# Nanobody variants against an ArnR1-like winged helix-turn-helix domain-containing protein

Target sequence: MAEYRTHMKIIGDILSTTRDDLQDEDGATVTYLIRKANVSHSRISRILKTLVSQGLLEQVDSQGSNKYKISPTGREFLQAYYKFTSFADNFGLNI

Starting nanobody, numbered sequentially along the chain: QVQLVESGGGLVQAGGSLRLSCAASGSISSIESMGWYRQAPGKQRELVATINIIDSTNYADSVKGRFTISRDNAKNTVYLQMNSLKPEDTAVYYCRHLIDYGRSSVSYWGQGTQVTVSS

Predicted complex (target, then binder):
């Protein structure tokens, strides 16, 4: 039986992984994110493109690694998301 | 153990084209990204083009519109189509594969192939 996550929960997991659980200083590979955030290849492709285009993730490129790291704006987004989910929990809502 | 073999370099006149190939062999786990870098005499090695497993590409500004990177995952091979070559493109071109081993990733480099563009 698979446990289902909301789209926002998946985004939060990706952002928190690129904040707290990096492979190394240069960021995380797509392969690592698929594994750690438990997201399919096709789904993560769309999410990563969106998060980069919106400025929530940076594609780090110091050695041409094509790795991903949370941006300053992404850190603010994640903080706001966690504040909202904590508040929503007071009403028994899963977001 | 992974070995990279580049091919396709050579001498070409300005305005001409070359296609570089780089094949990986050995115990290959998961190729995260592939790319081409170049180093001209007396200069630092610079990124030319990269492509990852979700087909996200990155090109140096100096080659955009002229060079195209592509990959063939079945052959563990990356290609660089270089069109409208200029003398400034003269360099040794190096292939790189980034392989993900889970908690770490490791870069492998080819030995380089010379590209010379005459005016």
């Amino acid at each position: 039986m698979a446990e289902y996550r909301t789209h926002m929960k998946i985004i939060g997991d990706i952002l928190s992984t690129t904040r707290d659980d990096l492979q190394d200083e240069d960021g995380a590979t797509v392969t690592y994110l698929i594994r750690k955030a438990n997201v399919s290849h096709s789904r993560i492709s769309r999410i990563l493109k969106t998060l980069v285009s919106q400025g929530l993730l940076e594609q780090v490129d110091s050695q041409g690694s094509n790795k991903y790291k949370i941006s300053p704006t992404g850190r603010e987004f994640l903080q706001a998301y966690y504040k909202f989910t904590s508040f929503a929990d007071n009403f028994g809502l899963n977001i | 153990q992974v070995q990279l073999v580049e091919s396709g370099g050579g001498l070409v006149q300005a305005g001409g084209s070359l296609r570089l190939s780089c094949a990986a062999s050995g115990s290959i786990s998961s190729i995260e990204s592939m790319g081409w870098y170049r180093q001209a005499p007396g200069k630092q090695r610079e990124l030319v083009a990269t492509i990852n497993i979700i087909d996200s590409t990155n090109y140096a500004d100096s080659v955009k519109g002229r060079f195209t990177i592509s990959r063939d995952n079945a052959k563990n091979t990356v290609y660089l189509q270089m069109n409208s070559l200029k003398p400034e493109d003269t360099a040794v071109y190096y292939c790189r594969h980034l392989i993900d081993y889970g908690r770490s990733s490791v870069s492998y480099w080819g030995q380089g192939t010379q590209v010379t563009v005459s005016s």

All structures and binding effects described here were computed rather than measured.

## The CDR loops

Variant 1 carried L98Y/S107A in CDR3. Binder Leu98 had rested against target Ser65, while binder Ser107 had no steady partner. Predicted affinity fell relative to the starting design, which remained the parent. The variant could not be placed confidently on the target, so its contacts offered no explanation.

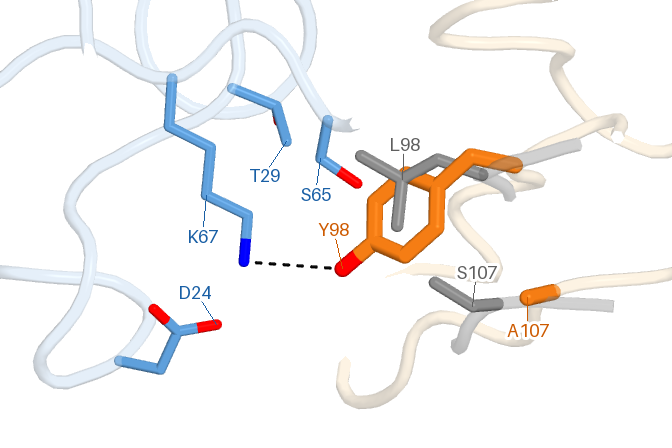
L98Y/S107A, with old side chains in gray, new ones in orange, and target Asp24, Thr29, Ser65 and Lys67 in blue. These views use one predicted model apiece and draw its polar contacts as dashes; the text counts only contacts that most of the models share.

Variant 2, S30E/S56L/L98Y, altered each CDR. In the parent, Ser30 grazed target Thr31, Ser56 hydrogen-bonded to target Gln59, and Leu98 met target Ser65. Predicted affinity fell, and without a reliable model of the complex, no single replacement could be blamed.

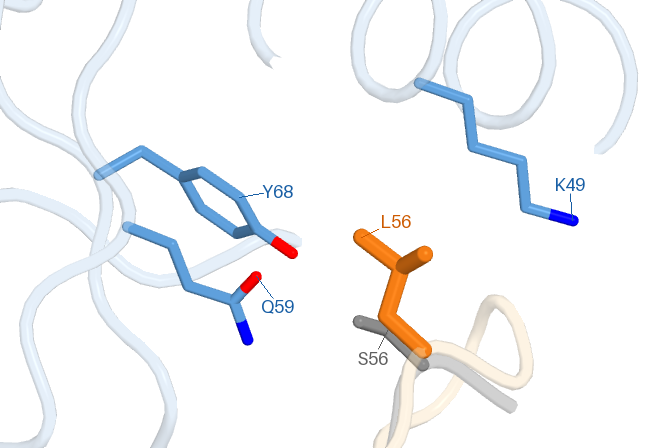
S56L beside target Lys49, Gln59 and Tyr68.

In variant 3, S33Q/V106T, CDR1 Ser33 had lightly touched target Gly64, Ser65 and Asn66, whereas CDR3 Val106 had made no lasting contact. The fall in predicted affinity was large. No dependable binding mode emerged, although glutamine may have been too long for a position so near the target's backbone.

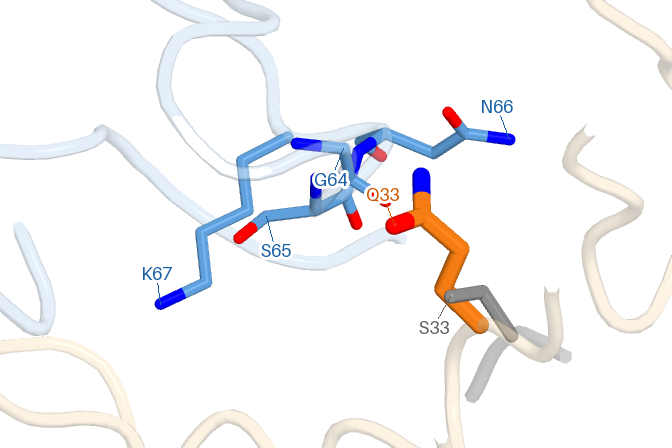
S33Q laid onto the parent's pose, with target Gly64, Ser65, Asn66 and Lys67.

Variant 4 combined S33Q/L98Y/D100E. Binder Ser33 and Leu98 had both bordered target Ser65, and CDR3 Asp100 had hydrogen-bonded to target Gln23 and leaned on target Thr31. Predicted affinity fell sharply, and the bound geometry was uncertain. Charge was conserved but every replaced side chain grew, so crowding was one possible cause.

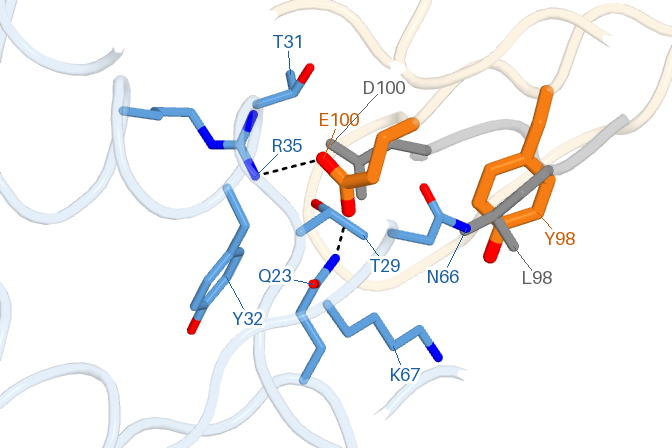
L98Y/D100E with target residues including Gln23, Thr29, Thr31 and Lys67.

Variant 5 introduced S30Y/I53N/G102W. Binder Ser30 had skimmed target Thr31, and CDR2 Ile53 had lain against target Val30. The backbones of binder Ile53 and Gly102 had hydrogen-bonded to target His41 and Gln23, respectively. A steep fall in predicted affinity followed, with no trustworthy pose. Losing a hydrophobic contact or the flexibility of a CDR3 glycine could each have contributed.

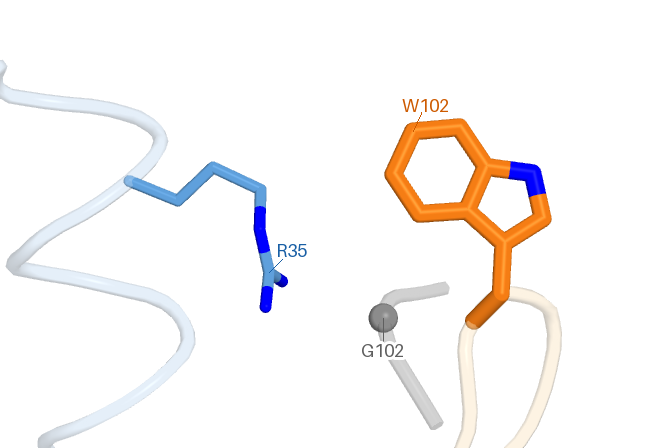
G102W laid onto the parent's pose, near target Arg35.

Variant 6, S29P/S30I/S107D, changed peripheral serines in CDR1 and CDR3, of which only Ser30 had brushed the target, at Thr31. Predicted affinity fell far below the parent's. The complex was not modelled with confidence, and the sparse original contacts did not explain the loss.

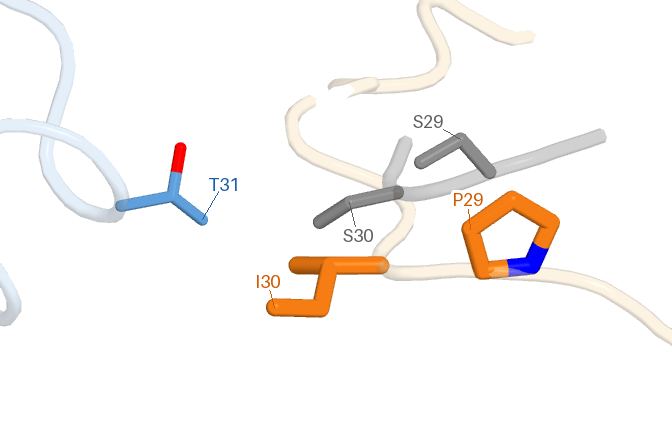
S29P/S30I beside target Thr31.

## Around the target's Gln63–Asn66 turn

Variant 7 applied S56L/R96V/L98Y to the starting design. Binder Ser56 had hydrogen-bonded to target Gln59, CDR3 Arg96 had bonded to the backbone of target Gln63 and Gly64, and binder Leu98 had touched target Ser65. Predicted affinity rose, and this variant became the parent.

The new Leu56 contacted target Leu48 and bonded through its backbone to target Asn66. Binder Val96 sat against target Gly64, while binder Tyr98 covered target Gly64 and Ser65. Elsewhere, binder Ser33 gained a hydrogen bond to the backbone of target Gly64, and binder Thr50 engaged target Asp61. Binder Glu32 and Ile54 lost their packing against target Val30 and Leu48, respectively, and binder Asp100 lost its bond to target Gln23.

Every earlier Tyr98 variant had kept Arg96, including variant 2, which also had Leu56. The smaller valine may therefore have let the aromatic ring settle on the target's glycine-containing turn, although no variant isolated this effect.

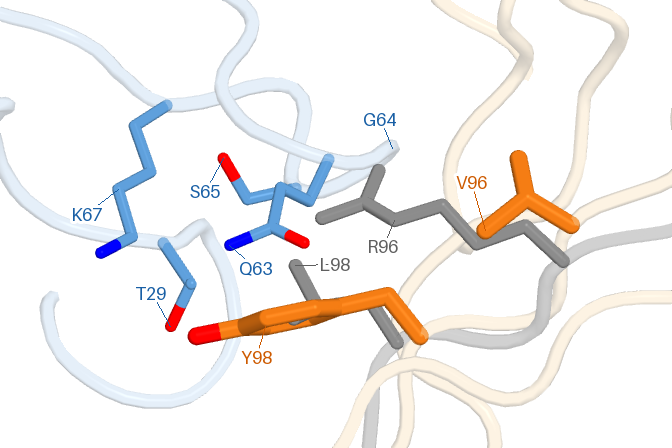
R96V/L98Y with target Thr29, Gln63, Gly64, Ser65 and Lys67.

Variant 8 added S33Q/D100E to this parent, in which Ser33 bonded to the backbone of target Gly64 and Asp100 only grazed target Thr29 and Thr31. Predicted affinity fell markedly, leaving no reliable pose. As in variants 3 and 4, glutamine may have fitted poorly at binder position 33, but it was never tested alone.

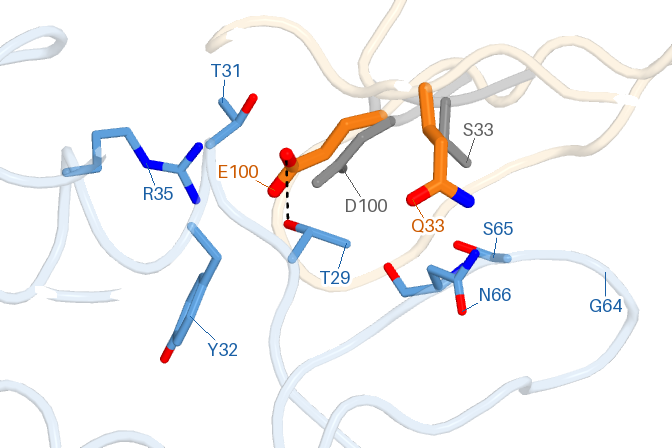
S33Q/D100E with target residues including Thr29, Thr31, Gly64 and Asn66.

Variant 9, D100E/R103P/S107A, was confined to CDR3. The parent's Asp100 lay loosely by target Thr29 and Thr31, its Arg103 had no stable partner, and its Ser107 touched target Gln63 and bonded to that residue's backbone. There was a large fall in predicted affinity. The binding mode was unresolved, but removing the serine hydroxyl or constraining the loop with proline could have been responsible.

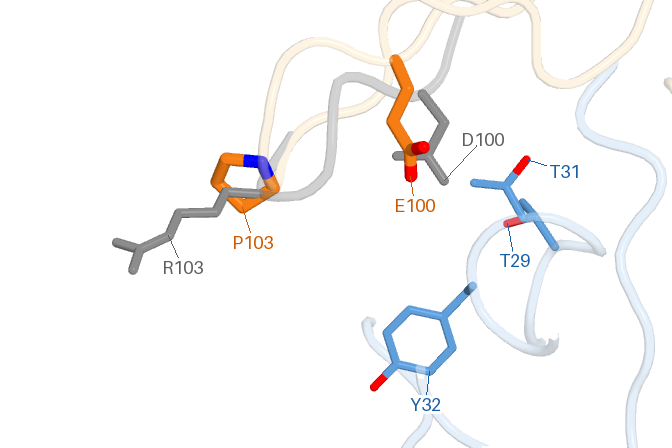
D100E/R103P laid onto the parent's pose, with target Thr29, Thr31 and Tyr32.

Variant 10 carried S33G/N52R/V96I. Binder Ser33 and Val96 had both engaged target Gly64, while CDR2 Asn52 had contacted target Asn66 and hydrogen-bonded to target Tyr68. Predicted affinity fell heavily, and no convincing complex was obtained. A long, positive arginine may have suited the compact polar site poorly, though either accompanying replacement could also have disturbed the fit.

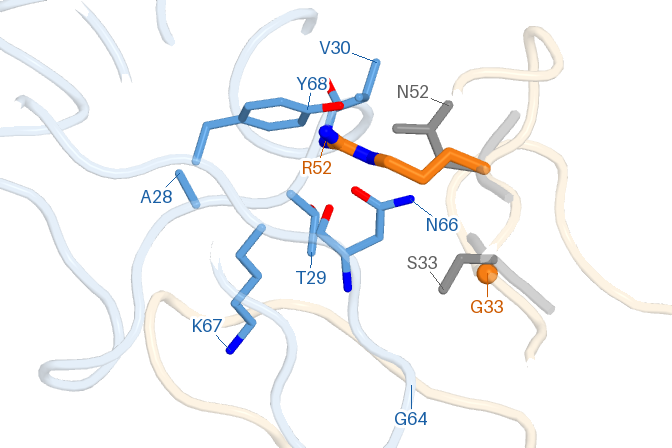
S33G/N52R laid onto the parent's pose, with target residues including Val30, Gly64, Asn66 and Tyr68.

## CDR2 against the target's helices and strands

Variant 11 made the CDR2 replacements N52D/T57P. Binder Asn52 had engaged target Asn66 and Tyr68, and the backbone of binder Thr57 had hydrogen-bonded to target Gln59. Predicted affinity rose substantially, and both replacements were carried forward into the new parent.

Binder Asp52 kept the old contacts and added a hydrogen bond to target Asn66, while binder Pro57 preserved the backbone bond. Binder Ile54 regained target Leu48. Framework Tyr37 took over the contact with target Asp61 from binder Thr50 and ceased packing against target Gln63. The carboxylate was plausibly a better acceptor for the target's amide and hydroxyl groups, and proline may have steadied the loop, but their contributions could not be separated.

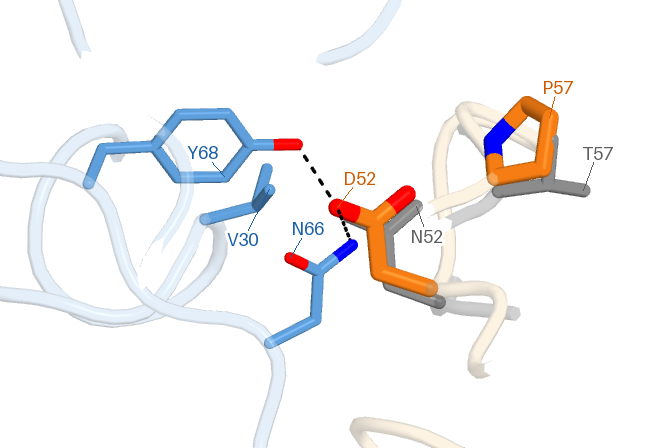
N52D/T57P with target Val30, Asn66 and Tyr68.

In variant 12, I54S/N58Q, binder Ile54 had nestled among target Val30, His41, Ser45 and Leu48, with its backbone bonded to target Lys49. Binder Asn58 had rested on target Gln59. Predicted affinity fell steeply. No pose was dependable, but a small polar serine would probably have left the isoleucine's partly hydrophobic site unfilled.

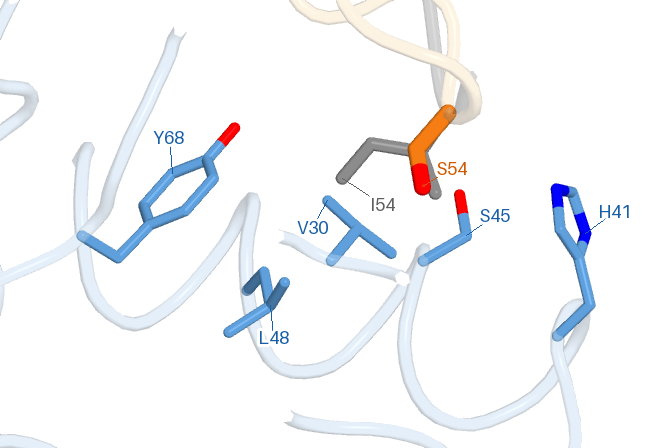
I54S laid onto the parent's pose, with target Val30, His41, Ser45, Leu48 and Tyr68.

Variant 13, T50L/I53S, replaced binder residues that had lain against target Gly64 and Val30, respectively. The result was a large fall in predicted affinity and an uncertain bound orientation. Leucine may have crowded the turn, and serine, like asparagine in variant 5, may have given up useful hydrophobic contact.

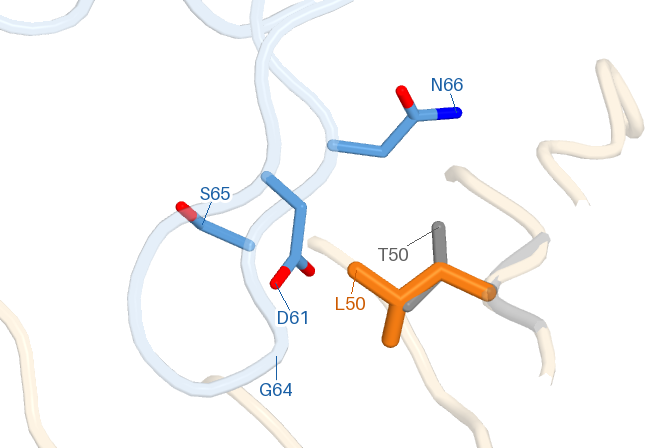
T50L laid onto the parent's pose, with target Asp61, Gly64, Ser65 and Asn66.

Variant 14 combined E32L/T50K. CDR1 Glu32 had touched target Thr29 and Thr31, hydrogen-bonding to the latter's side chain and to the backbone of target Val30 and Thr31. Binder Thr50 had adjoined target Gly64. Predicted affinity fell sharply, with no credible placement of the nanobody. Leucine could not supply the glutamate's hydrogen bonds, a likely cost, and a longer residue at binder position 50 may again have lacked room.

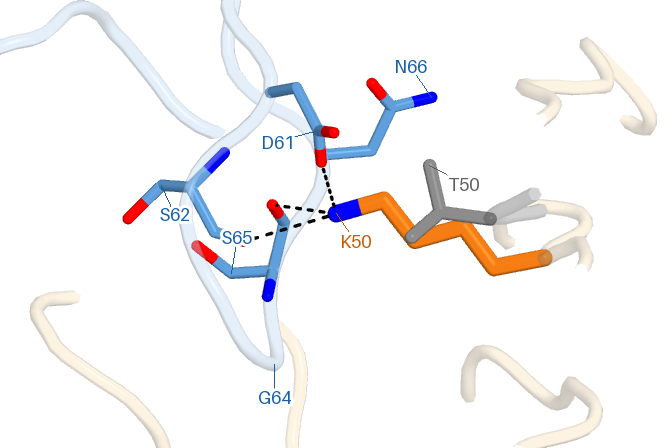
T50K with target Asp61, Ser62, Gly64, Ser65 and Asn66.

## CDR2 and CDR3 along the target's hairpin

Variant 15, D52N/Y98L, restored two starting residues. Binder Asp52 had hydrogen-bonded to target Asn66 and Tyr68, while binder Tyr98 had covered target Gly64 and Ser65 and bonded to target Lys67. Predicted affinity fell a long way, and the complex could not be modelled reliably. This suggested that the carboxylate, the tyrosine or both mattered even with binder Pro57 retained.

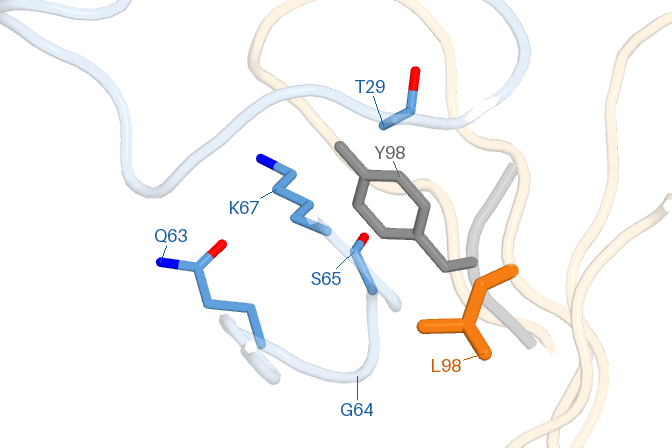
Y98L with target Thr29, Gln63, Gly64, Ser65 and Lys67.

Variant 16 carried N58K/V96R/Y98L. In the parent, Asn58 touched target Gln59, Val96 met target Gly64, and Tyr98 spanned target Gly64, Ser65 and Lys67. Predicted affinity fell greatly.

Binder Lys58 still touched target Gln59 and binder Arg96 bonded to the backbone of target Gln63, but binder Leu98 only skimmed target Thr29 and Ser65. In CDR2, Thr50 lost target Gly64, and Leu56 and Pro57 lost their backbone bonds to target Asn66 and Gln59. Together, the replacements appeared to have loosened the fit along the hairpin.

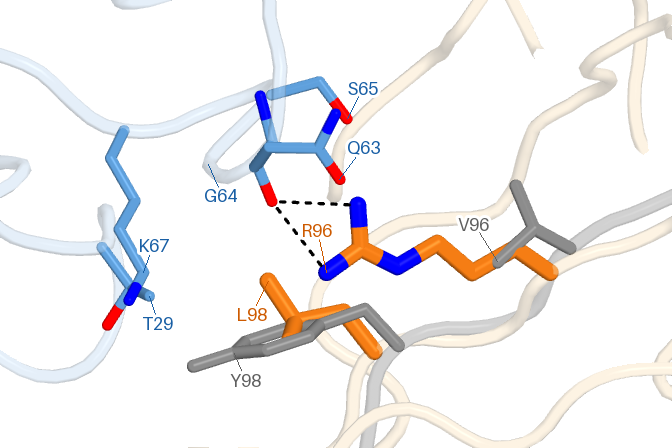
V96R/Y98L with target Thr29, Gln63, Gly64, Ser65 and Lys67.

## The whole interface

The best design was variant 11, which carried N52D/S56L/T57P/R96V/Y98L relative to the start. Its predicted affinity was far higher than the starting nanobody's, and its interface was modelled with moderate confidence.

Final sequence: QVQLVESGGGLVQAGGSLRLSCAASGSISSIESMGWYRQAPGKQRELVATIDIIDLPNYADSVKGRFTISRDNAKNTVYLQMNSLKPEDTAVYYCVHYIDYGRSSVSYWGQGTQVTVSS

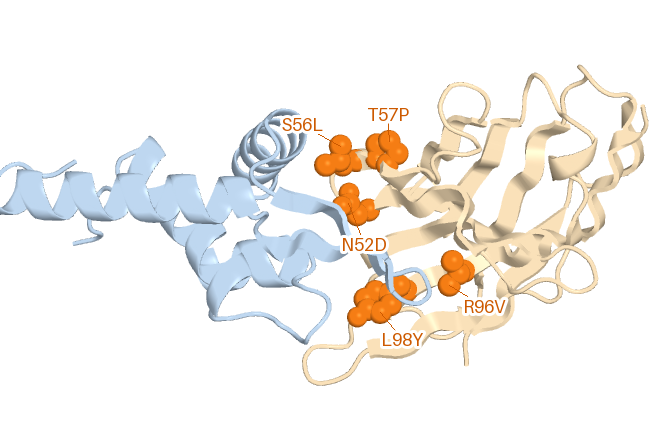
The final complex, with the target in pale blue, the binder in pale orange and side chains that differ from the start as orange spheres.

The predictions favored a binder that fitted closely around the target's Gln59–Tyr68 hairpin. Compact binder residues (Ser33, Thr50 and Val96) and aromatic Tyr98 lined the turn, with framework Tyr37 and CDR3 Ser107 bonding to its backbone. On the binder's CDR2, hydrophobic Ile53, Ile54 and Leu56 covered the target's helical surface around Val30, Leu48 and Val52, while Pro57 held a backbone bond to target Gln59. Carboxylates supplied polar anchors: binder Glu32 at target Val30 and Thr31, binder Asp52 at target Asn66 and Tyr68, and binder Asp100 at target Gln23.

The predictions disfavored variants with longer side chains at binder positions 33, 50, 52 or 100, polar residues at 53 or 54, leucine at 32, or Tyr98 alongside Arg96. Because replacements always came in groups, these preferences were better supported as combinations than as rules for single positions.